# Substitutions in a nanobody against a STAS domain protein

The target was a STAS domain protein from Roseimaritima.

Target sequence: MWELNQQGAVWILSGDQPINSESIAELDQQIQTCFAGAPPKLVLNLQQVPLLDSAGLEWLWDVRTRCEAMGGAFEIAGPTSLCREILQATRLTHHFVVFDDVVTAAGSFAQ

Starting nanobody, numbered sequentially along the chain: DVQLQASGGGSVQAGGSLRLSCVASQNISNFVLMGWYRQVPGSQRERVALIDSLGDAEAGSVEGRFTISRDNAKNSIYLQMNNLKPEDSAVYYCRAFAGGSYWGQGTQVTVSS

Co-folded model of the target and the binder:
């Protein structure tokens, strides 16, 4: 189950399912609200996400592109040890802002 | 800046095979992800297959008939297309994810009955 919540001007997307081709449709539906108005400031909370695959990596890229095109930003927070290894081994960490926890990620937008 | 050149398209009868190639202008071992997409005129571009820098591959809804592969030494990815059907006719594009997202020019695949 995916859940989108707002903390101030920052949207936080959380869930406990893998990010893969089976979850992308629900993920896209959940984030529509954050693209309807002001430039989106979106944090993806990976604390309970067990796995990312190639379709998940593509989705991360496309969401960041969409956020940036609207003048916003997309950040990743709290990956589990397995997801952190995937992000590092694929070199995605060279191209995305990744924080250890959601509070730190959300706080980065307050500046 | 990444340049991608797709090739290997052509005309083939139904049931036939084609192998598409995509050559990058830079070392693809550093790219996060590469993939193949296709587009029929009047439709949105459809994902066909993806492969990450670890060689983990995902194929879309092509019923297991297509296989993506990667050869870092040749700075290339490939799409092996088997048991081709007329509905596979499209322009096929390669894409790379490396800082930004980059697209190739595309190569036409035409499958006749």
């Amino acid at each position: 189950m995916w859940e989108l919540n707002q903390q101030g001007a920052v949207w936080i997307l959380s869930g406990d399912q893998p990010i893969n081709s089976e979850s992308i449709a629900e993920l896209d539906q959940q984030i529509q609200t954050c693209f309807a108005g002001a430039p989106p400031k979106l944090v993806l909370n990976l604390q309970q996400v067990p796995l990312l695959d190639s379709a998940g990596l593509e989705w991360l890229w496309d969401v960041r592109t969409r956020c940036e095109a609207m003048g916003g930003a997309f950040e990743i927070a709290g990956p589990t040890s397995l997801c952190r290894e995937i992000l590092q081994a694929t070199r995605l960490t060279h191209h995305f802002v990744v924080f250890d926890d959601v509070v730190t990620a959300a706080g980065s937008f307050a500046q | 800046d990444v340049q991608l050149q797709a090739s290997g398209g052509g005309s083939v009868q139904a049931g036939g095979s084609l192998r598409l190639s995509c050559v990058a202008s830079q070392n693809i071992s550093n790219f996060v992800l590469m993939g193949w997409y296709r587009q029929v005129p009047g439709s949105q571009r459809e994902r066909v297959a993806l492969i990450d820098s670890l060689g983990d591959a995902e194929a879309g809804s092509v019923e297991g008939r297509f296989t993506i592969s990667r050869d870092n030494a040749k700075n290339s990815i490939y799409l092996q297309m088997n048991n081709l059907k007329p509905e596979d006719s499209a322009v096929y594009y390669c894409r790379a994810f490396a800082g930004g997202s980059y697209w190739g020019q595309g190569t036409q695949v035409t499958v006749s009955s």

All structures and outcomes below come from a structural model, so they are plausible predictions that have not been checked by experiment.

## Trial 1: D52→T and L54→I

In the nanobody's CDR2, D52 lay against target T90, and L54 against target A89 and T90. Replacing them with threonine and isoleucine improved predicted binding, and the variant became the baseline.

I54 kept both contacts, while T52 shifted to target S54. Binder N30 gained a hydrogen bond to target R91, binder E58 switched its hydrogen bond from target S21 to S54, and binder D56 lost its backbone bond to that serine. Removing a charge from a largely uncharged patch may have helped, although either substitution could be responsible.

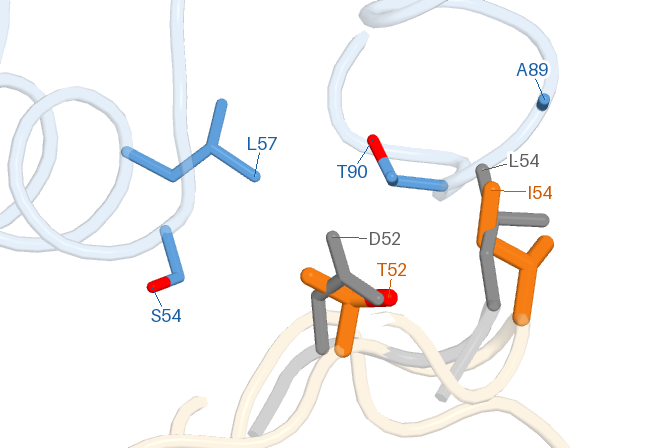
D52→T and L54→I, with old side chains in gray, new ones in orange, and target S54, L57, A89 and T90 in blue. These views use one predicted model apiece and draw its polar contacts as dashes; the text counts only contacts that most of the models share.

## Trial 2: E58→L and F97→W

Binder E58 hydrogen-bonded to target S54, close to the like charge of target D53, while F97 in CDR3 rested on target E58 and W61. With leucine and tryptophan in their places, predicted binding was greatly reduced.

The model could not place this variant reliably. Tryptophan may have been too bulky, or the glutamate's hydrogen bond may have been missed.

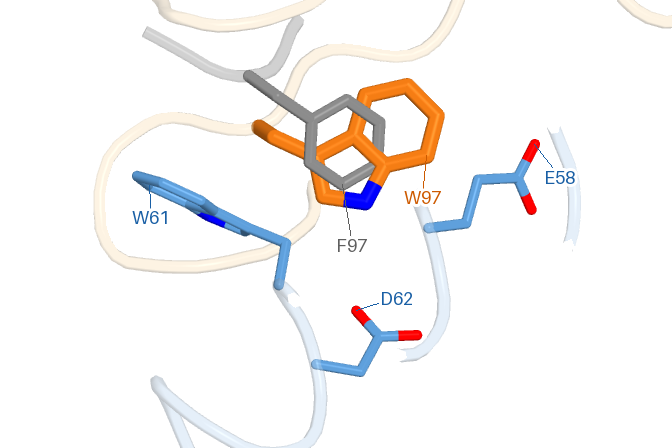
F97→W beside target E58, W61 and D62.

## Trial 3: S53→K

Binder S53, which hydrogen-bonded to the backbone of target T90, became lysine. This alone was predicted to weaken binding sharply.

No dependable complex emerged. A serine that reaches the target's backbone sits close to the surface, probably leaving little room for a long side chain. Nearby target R91 might also repel the added positive charge.

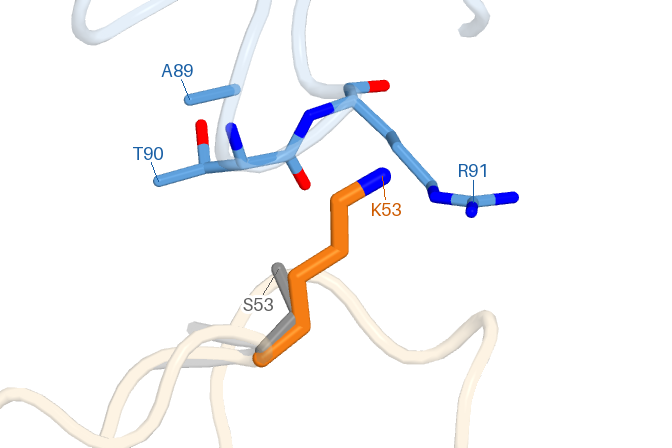
S53→K laid onto the baseline's pose, near target A89, T90 and R91.

## Trial 4: G99→D and S101→T

In CDR3, G99 made a backbone hydrogen bond to target R64, and S101 grazed target W61. Aspartate and threonine at these positions improved predicted binding, and both were carried forward.

The new residues made only faint contact, D99 with target H95 and T101 with W61. The bond to R64 disappeared, but the backbone of binder A98 gained one to H95. The benefit may therefore have come from how the loop sat.

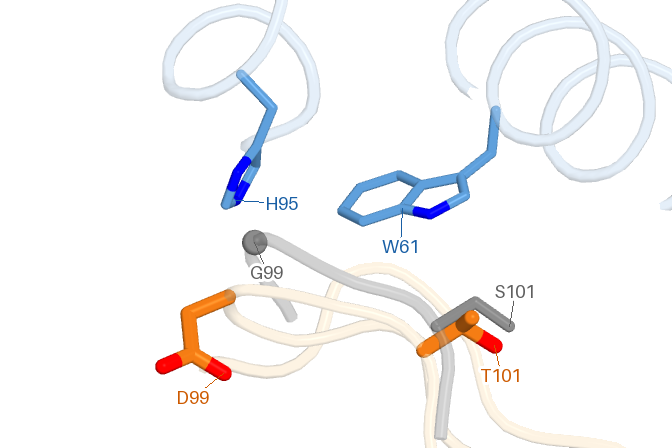
G99→D and S101→T with target W61 and H95.

## Trial 5: N30→Q and L50→Y

N30 in CDR1, which touched target R91, was lengthened to glutamine. L50 in CDR2, which sat against target S54 and E58, became tyrosine. Predicted binding fell steeply, so the baseline stayed.

The resulting pose was too uncertain to interpret. An aromatic ring at position 50 could have crowded the target helix, though an effect of Q30 cannot be excluded.

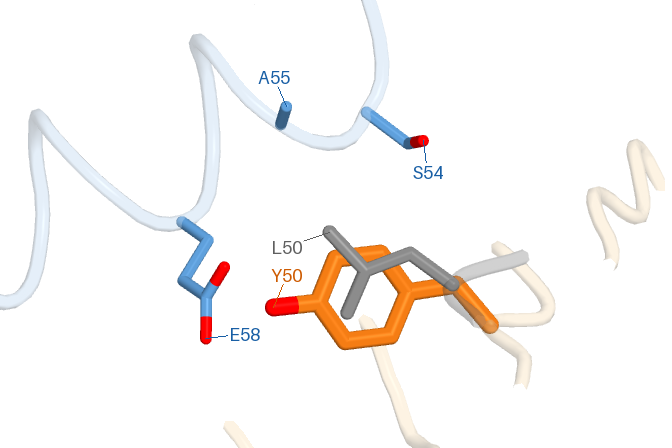
L50→Y facing target S54, A55 and E58.

## Trial 6: L33→I and A98→L

Binder L33 nestled against target S54, L57 and E58, and binder A98 bonded to target H95 through its backbone. Substituting isoleucine and leucine was predicted to weaken binding severely.

The model settled on no convincing arrangement. Isoleucine branches closer to the backbone than leucine and may have fitted the helix poorly. Alternatively, extra bulk at position 98 may have displaced CDR3.

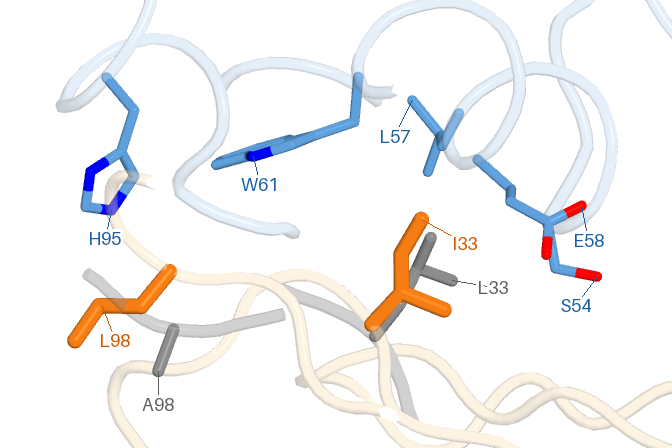
L33→I and A98→L among target S54, L57, E58, W61 and H95.

## Trial 7: F97→I

Binder F97, whose ring lay over target E58 and W61, was changed to isoleucine. Predicted binding improved, and I97 joined the baseline.

Isoleucine retained both partners. Binder R95 now pressed against target E58, while binder E58 gained contact with target S54 and a hydrogen bond to the A55 backbone. Binder V32 and L33 lost touch with target W61 and S54, respectively. The smaller hydrophobic side chain probably let its neighbors settle more favorably.

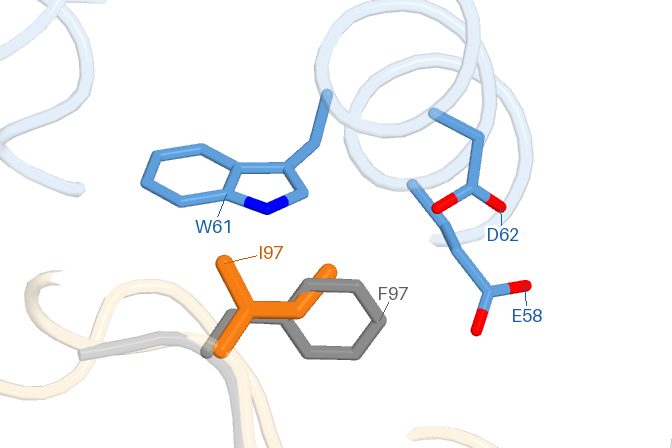
F97→I next to target E58, W61 and D62.

## Trial 8: E58→W and T101→D

Binder E58 hydrogen-bonded to target S54 and the A55 backbone, and binder T101 to target W61. Exchanging them for tryptophan and aspartate reduced predicted binding, and neither was kept.

W58 touched and hydrogen-bonded to target S21 instead, while binder D56 gained a bond to the S54 backbone. D101 still bonded to W61 but brought a negative charge near target D62. That repulsion, or the loss of the glutamate's bonds, could explain the decline.

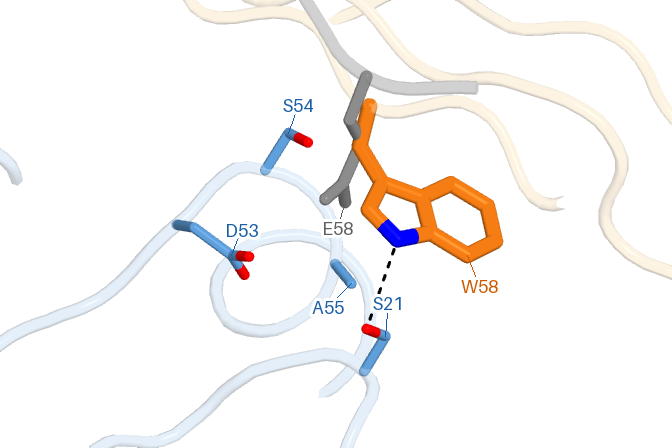
E58→W with target S21, D53, S54 and A55.

## Trial 9: L50→G and T101→S

Binder L50, in contact with target S54, A55 and E58, was cut back to glycine. Binder T101, hydrogen-bonded to target W61, returned to serine. The pair was predicted to strengthen binding and became the baseline.

G50 and S101 hardly reached the target. However, framework residue R47 gained a hydrogen bond to target S54 and contact with A55, as binder E58 let go of both residues. Removing the leucine plausibly made room for the arginine, although the two substitutions were not tested separately.

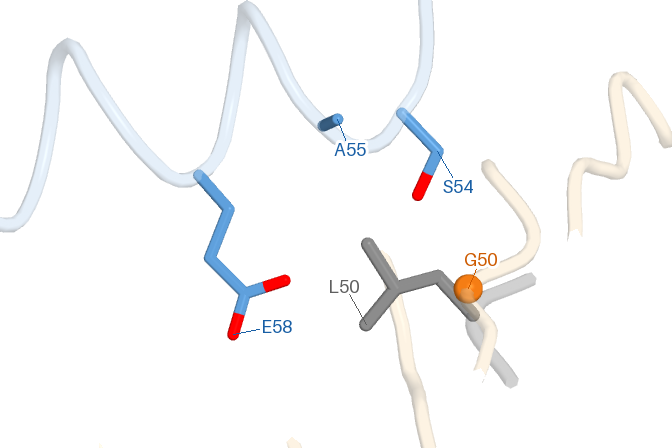
L50→G opposite target S54, A55 and E58.

## Trial 10: D99→E and S101→A

Binder D99 skimmed target W61 and H95, and binder S101 lightly brushed W61. With glutamate and alanine there, predicted binding was essentially unchanged, and the baseline was retained.

The new side chains were just as loosely engaged, suggesting that these peripheral positions tolerate modest changes.

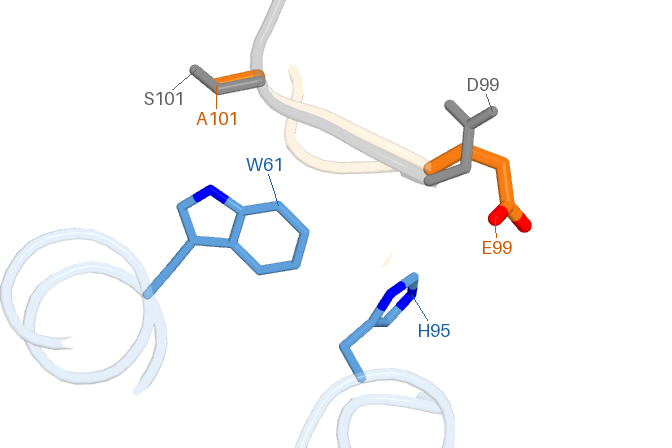
D99→E and S101→A near target W61 and H95.

## Trial 11: T52→L and D99→Y

Leucine replaced binder T52, which touched target S54 and T90. Tyrosine replaced binder D99, at the fringe of target W61 and H95. Predicted binding stayed about level, so neither was adopted.

The leucine additionally reached target D53 and L57, and binder E58 regained hydrogen bonds to target S54. Y99 remained marginal, while binder R47 took over from R95 in packing against target E58. The contacts do not explain why this fuller interface brought no gain.

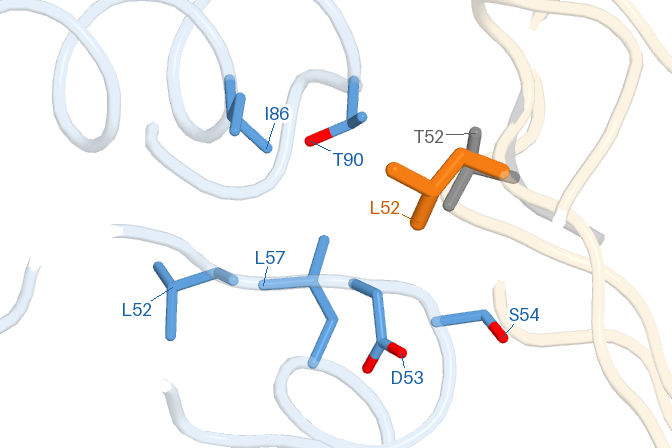
Binder T52→L among target L52, D53, S54, L57, I86 and T90.

## Trial 12: L33→Y and T52→D

Binder L33, lying against target L57 and E58, became tyrosine. Binder T52, touching target S54 and T90, reverted to aspartate. Together they reduced predicted binding.

Y33 met target S54 and hydrogen-bonded to target E58 but left L57, which now contacted binder D52. Binder R47 lost its bond to S54. Putting a carboxylate against a hydrophobic leucine probably carries a cost in shedding water, though the larger ring at position 33 may also have contributed.

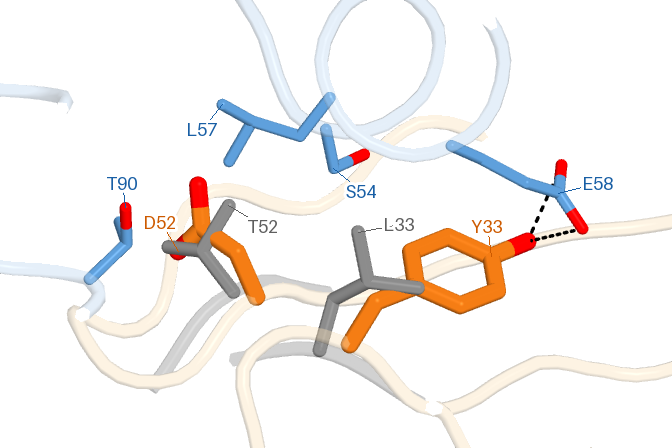
T52→D and L33→Y with target S54, L57, E58 and T90.

## Trial 13: N30→E and A98→Y

Binder N30 hydrogen-bonded to target R91, and the backbone of binder A98 to target H95. Glutamate and tyrosine made no appreciable difference to predicted binding, and the baseline stood.

Despite its complementary charge, E30 only grazed R91. Y98 preserved the bond to H95, as might be expected of an interaction made through the backbone.

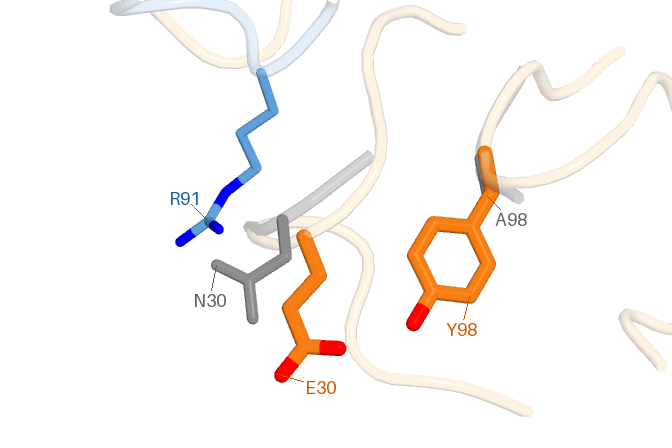
A98→Y and N30→E, shown with target R91.

## Trial 14: F31→H and G50→K

Binder F31 and G50 made only glancing contact with target T90 and S54, respectively. Changing them to histidine and lysine greatly reduced predicted binding.

There was no trustworthy pose to inspect. Lysine would refill the space opened at position 50 and could put a positive charge beside binder R47. That reading fits the earlier tyrosine result, but both trials included a second substitution.

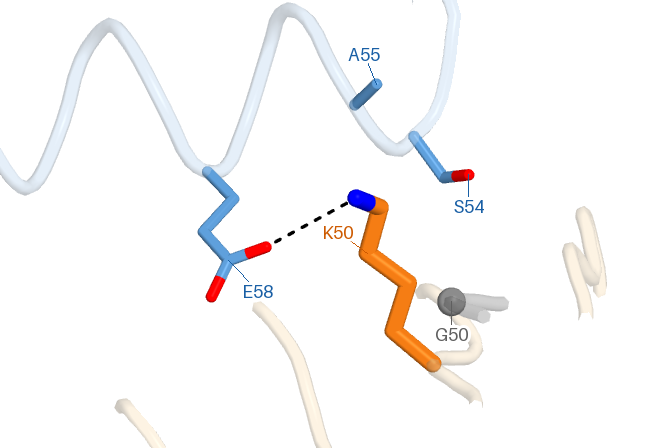
G50→K facing target S54, A55 and E58.

## Trial 15: I97→F and D99→G

Two CDR3 residues reverted to their starting identities: I97, which leaned on target W61, and D99, which just reached W61 and H95. The reversal was predicted to weaken binding and was not kept.

F97 contacted target E58 and W61, and binder V32 regained W61. However, binder A98 lost its bond to H95, and binder R95 and N30 no longer packed against target E58 and R91, respectively. This largely mirrored trials 4 and 7, supporting the idea that these positions influence how their neighbors sit.

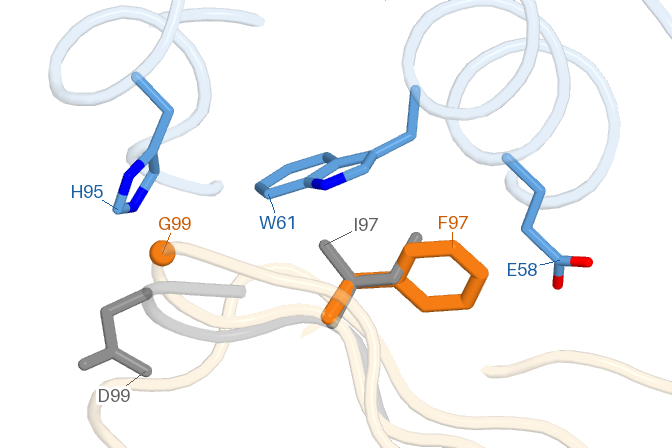
I97→F and D99→G beside target E58, W61 and H95.

## Trial 16: R95→D and G100→L

Binder R95 formed salt bridges with target E58 and D62, while binder G100 scarcely met target W61. With aspartate and leucine substituted, predicted binding dropped drastically.

The model found no reliable docking arrangement. Replacing a positive charge with a negative one beside two acidic residues is the likeliest cause, although losing the flexible glycine may also have mattered.

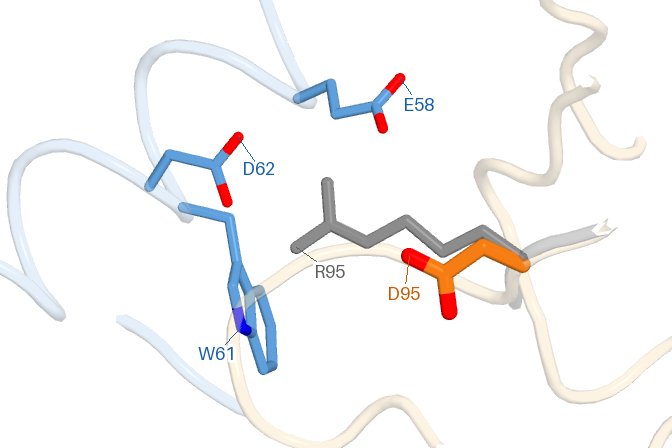
R95→D laid onto the baseline's pose, near target E58, W61 and D62.

## The final design: L50→G, D52→T, L54→I, F97→I and G99→D

The best design was the baseline set in trial 9. Its predicted binding was greatly improved over the starting nanobody, and its interface was modelled with confidence.

Final sequence: DVQLQASGGGSVQAGGSLRLSCVASQNISNFVLMGWYRQVPGSQRERVAGITSIGDAEAGSVEGRFTISRDNAKNSIYLQMNNLKPEDSAVYYCRAIADGSYWGQGTQVTVSS

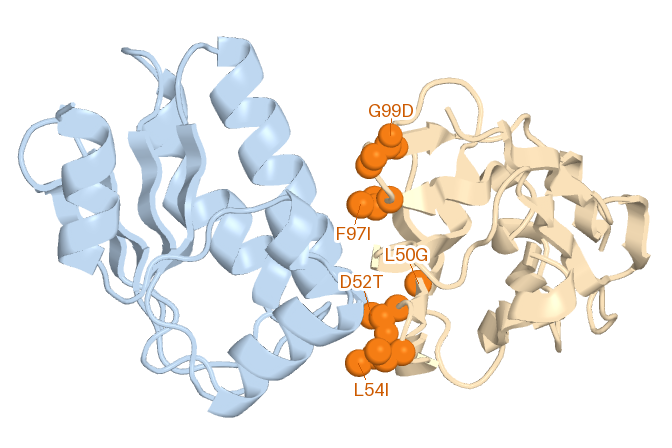
The final complex, with the target in pale blue, the binder in pale orange, and side chains that differ from the start as orange spheres.

## What this target wants from a binder

The predictions favor positive charge and hydrogen-bond donors facing the target's acidic helix. Binder R95 bridged target E58 and D62, while framework residues R47 and Y37 also engaged that glutamate. Neither framework residue was varied, so their importance is inferred from contacts alone.

Around this center, the model favors medium-sized, uncharged side chains: binder L33 against target L57 and E58, V32 against L92, I97 against W61, and I54 against A89 and T90. Binder position 52 suited threonine and tolerated leucine, while position 50 did best as glycine. At the edges, binder N30 hydrogen-bonded to target R91 and the A98 backbone to H95. Position 99 accepted aspartate, glutamate or tyrosine.

The predictions argue most directly against lysine in place of binder S53. Paired substitutions also suggest avoiding an acid at binder positions 52 or 95, large side chains at 50, and isoleucine or tyrosine at 33. At position 97, isoleucine was preferred to an aromatic ring. Here, making room for the arginines appeared more useful than adding bulk.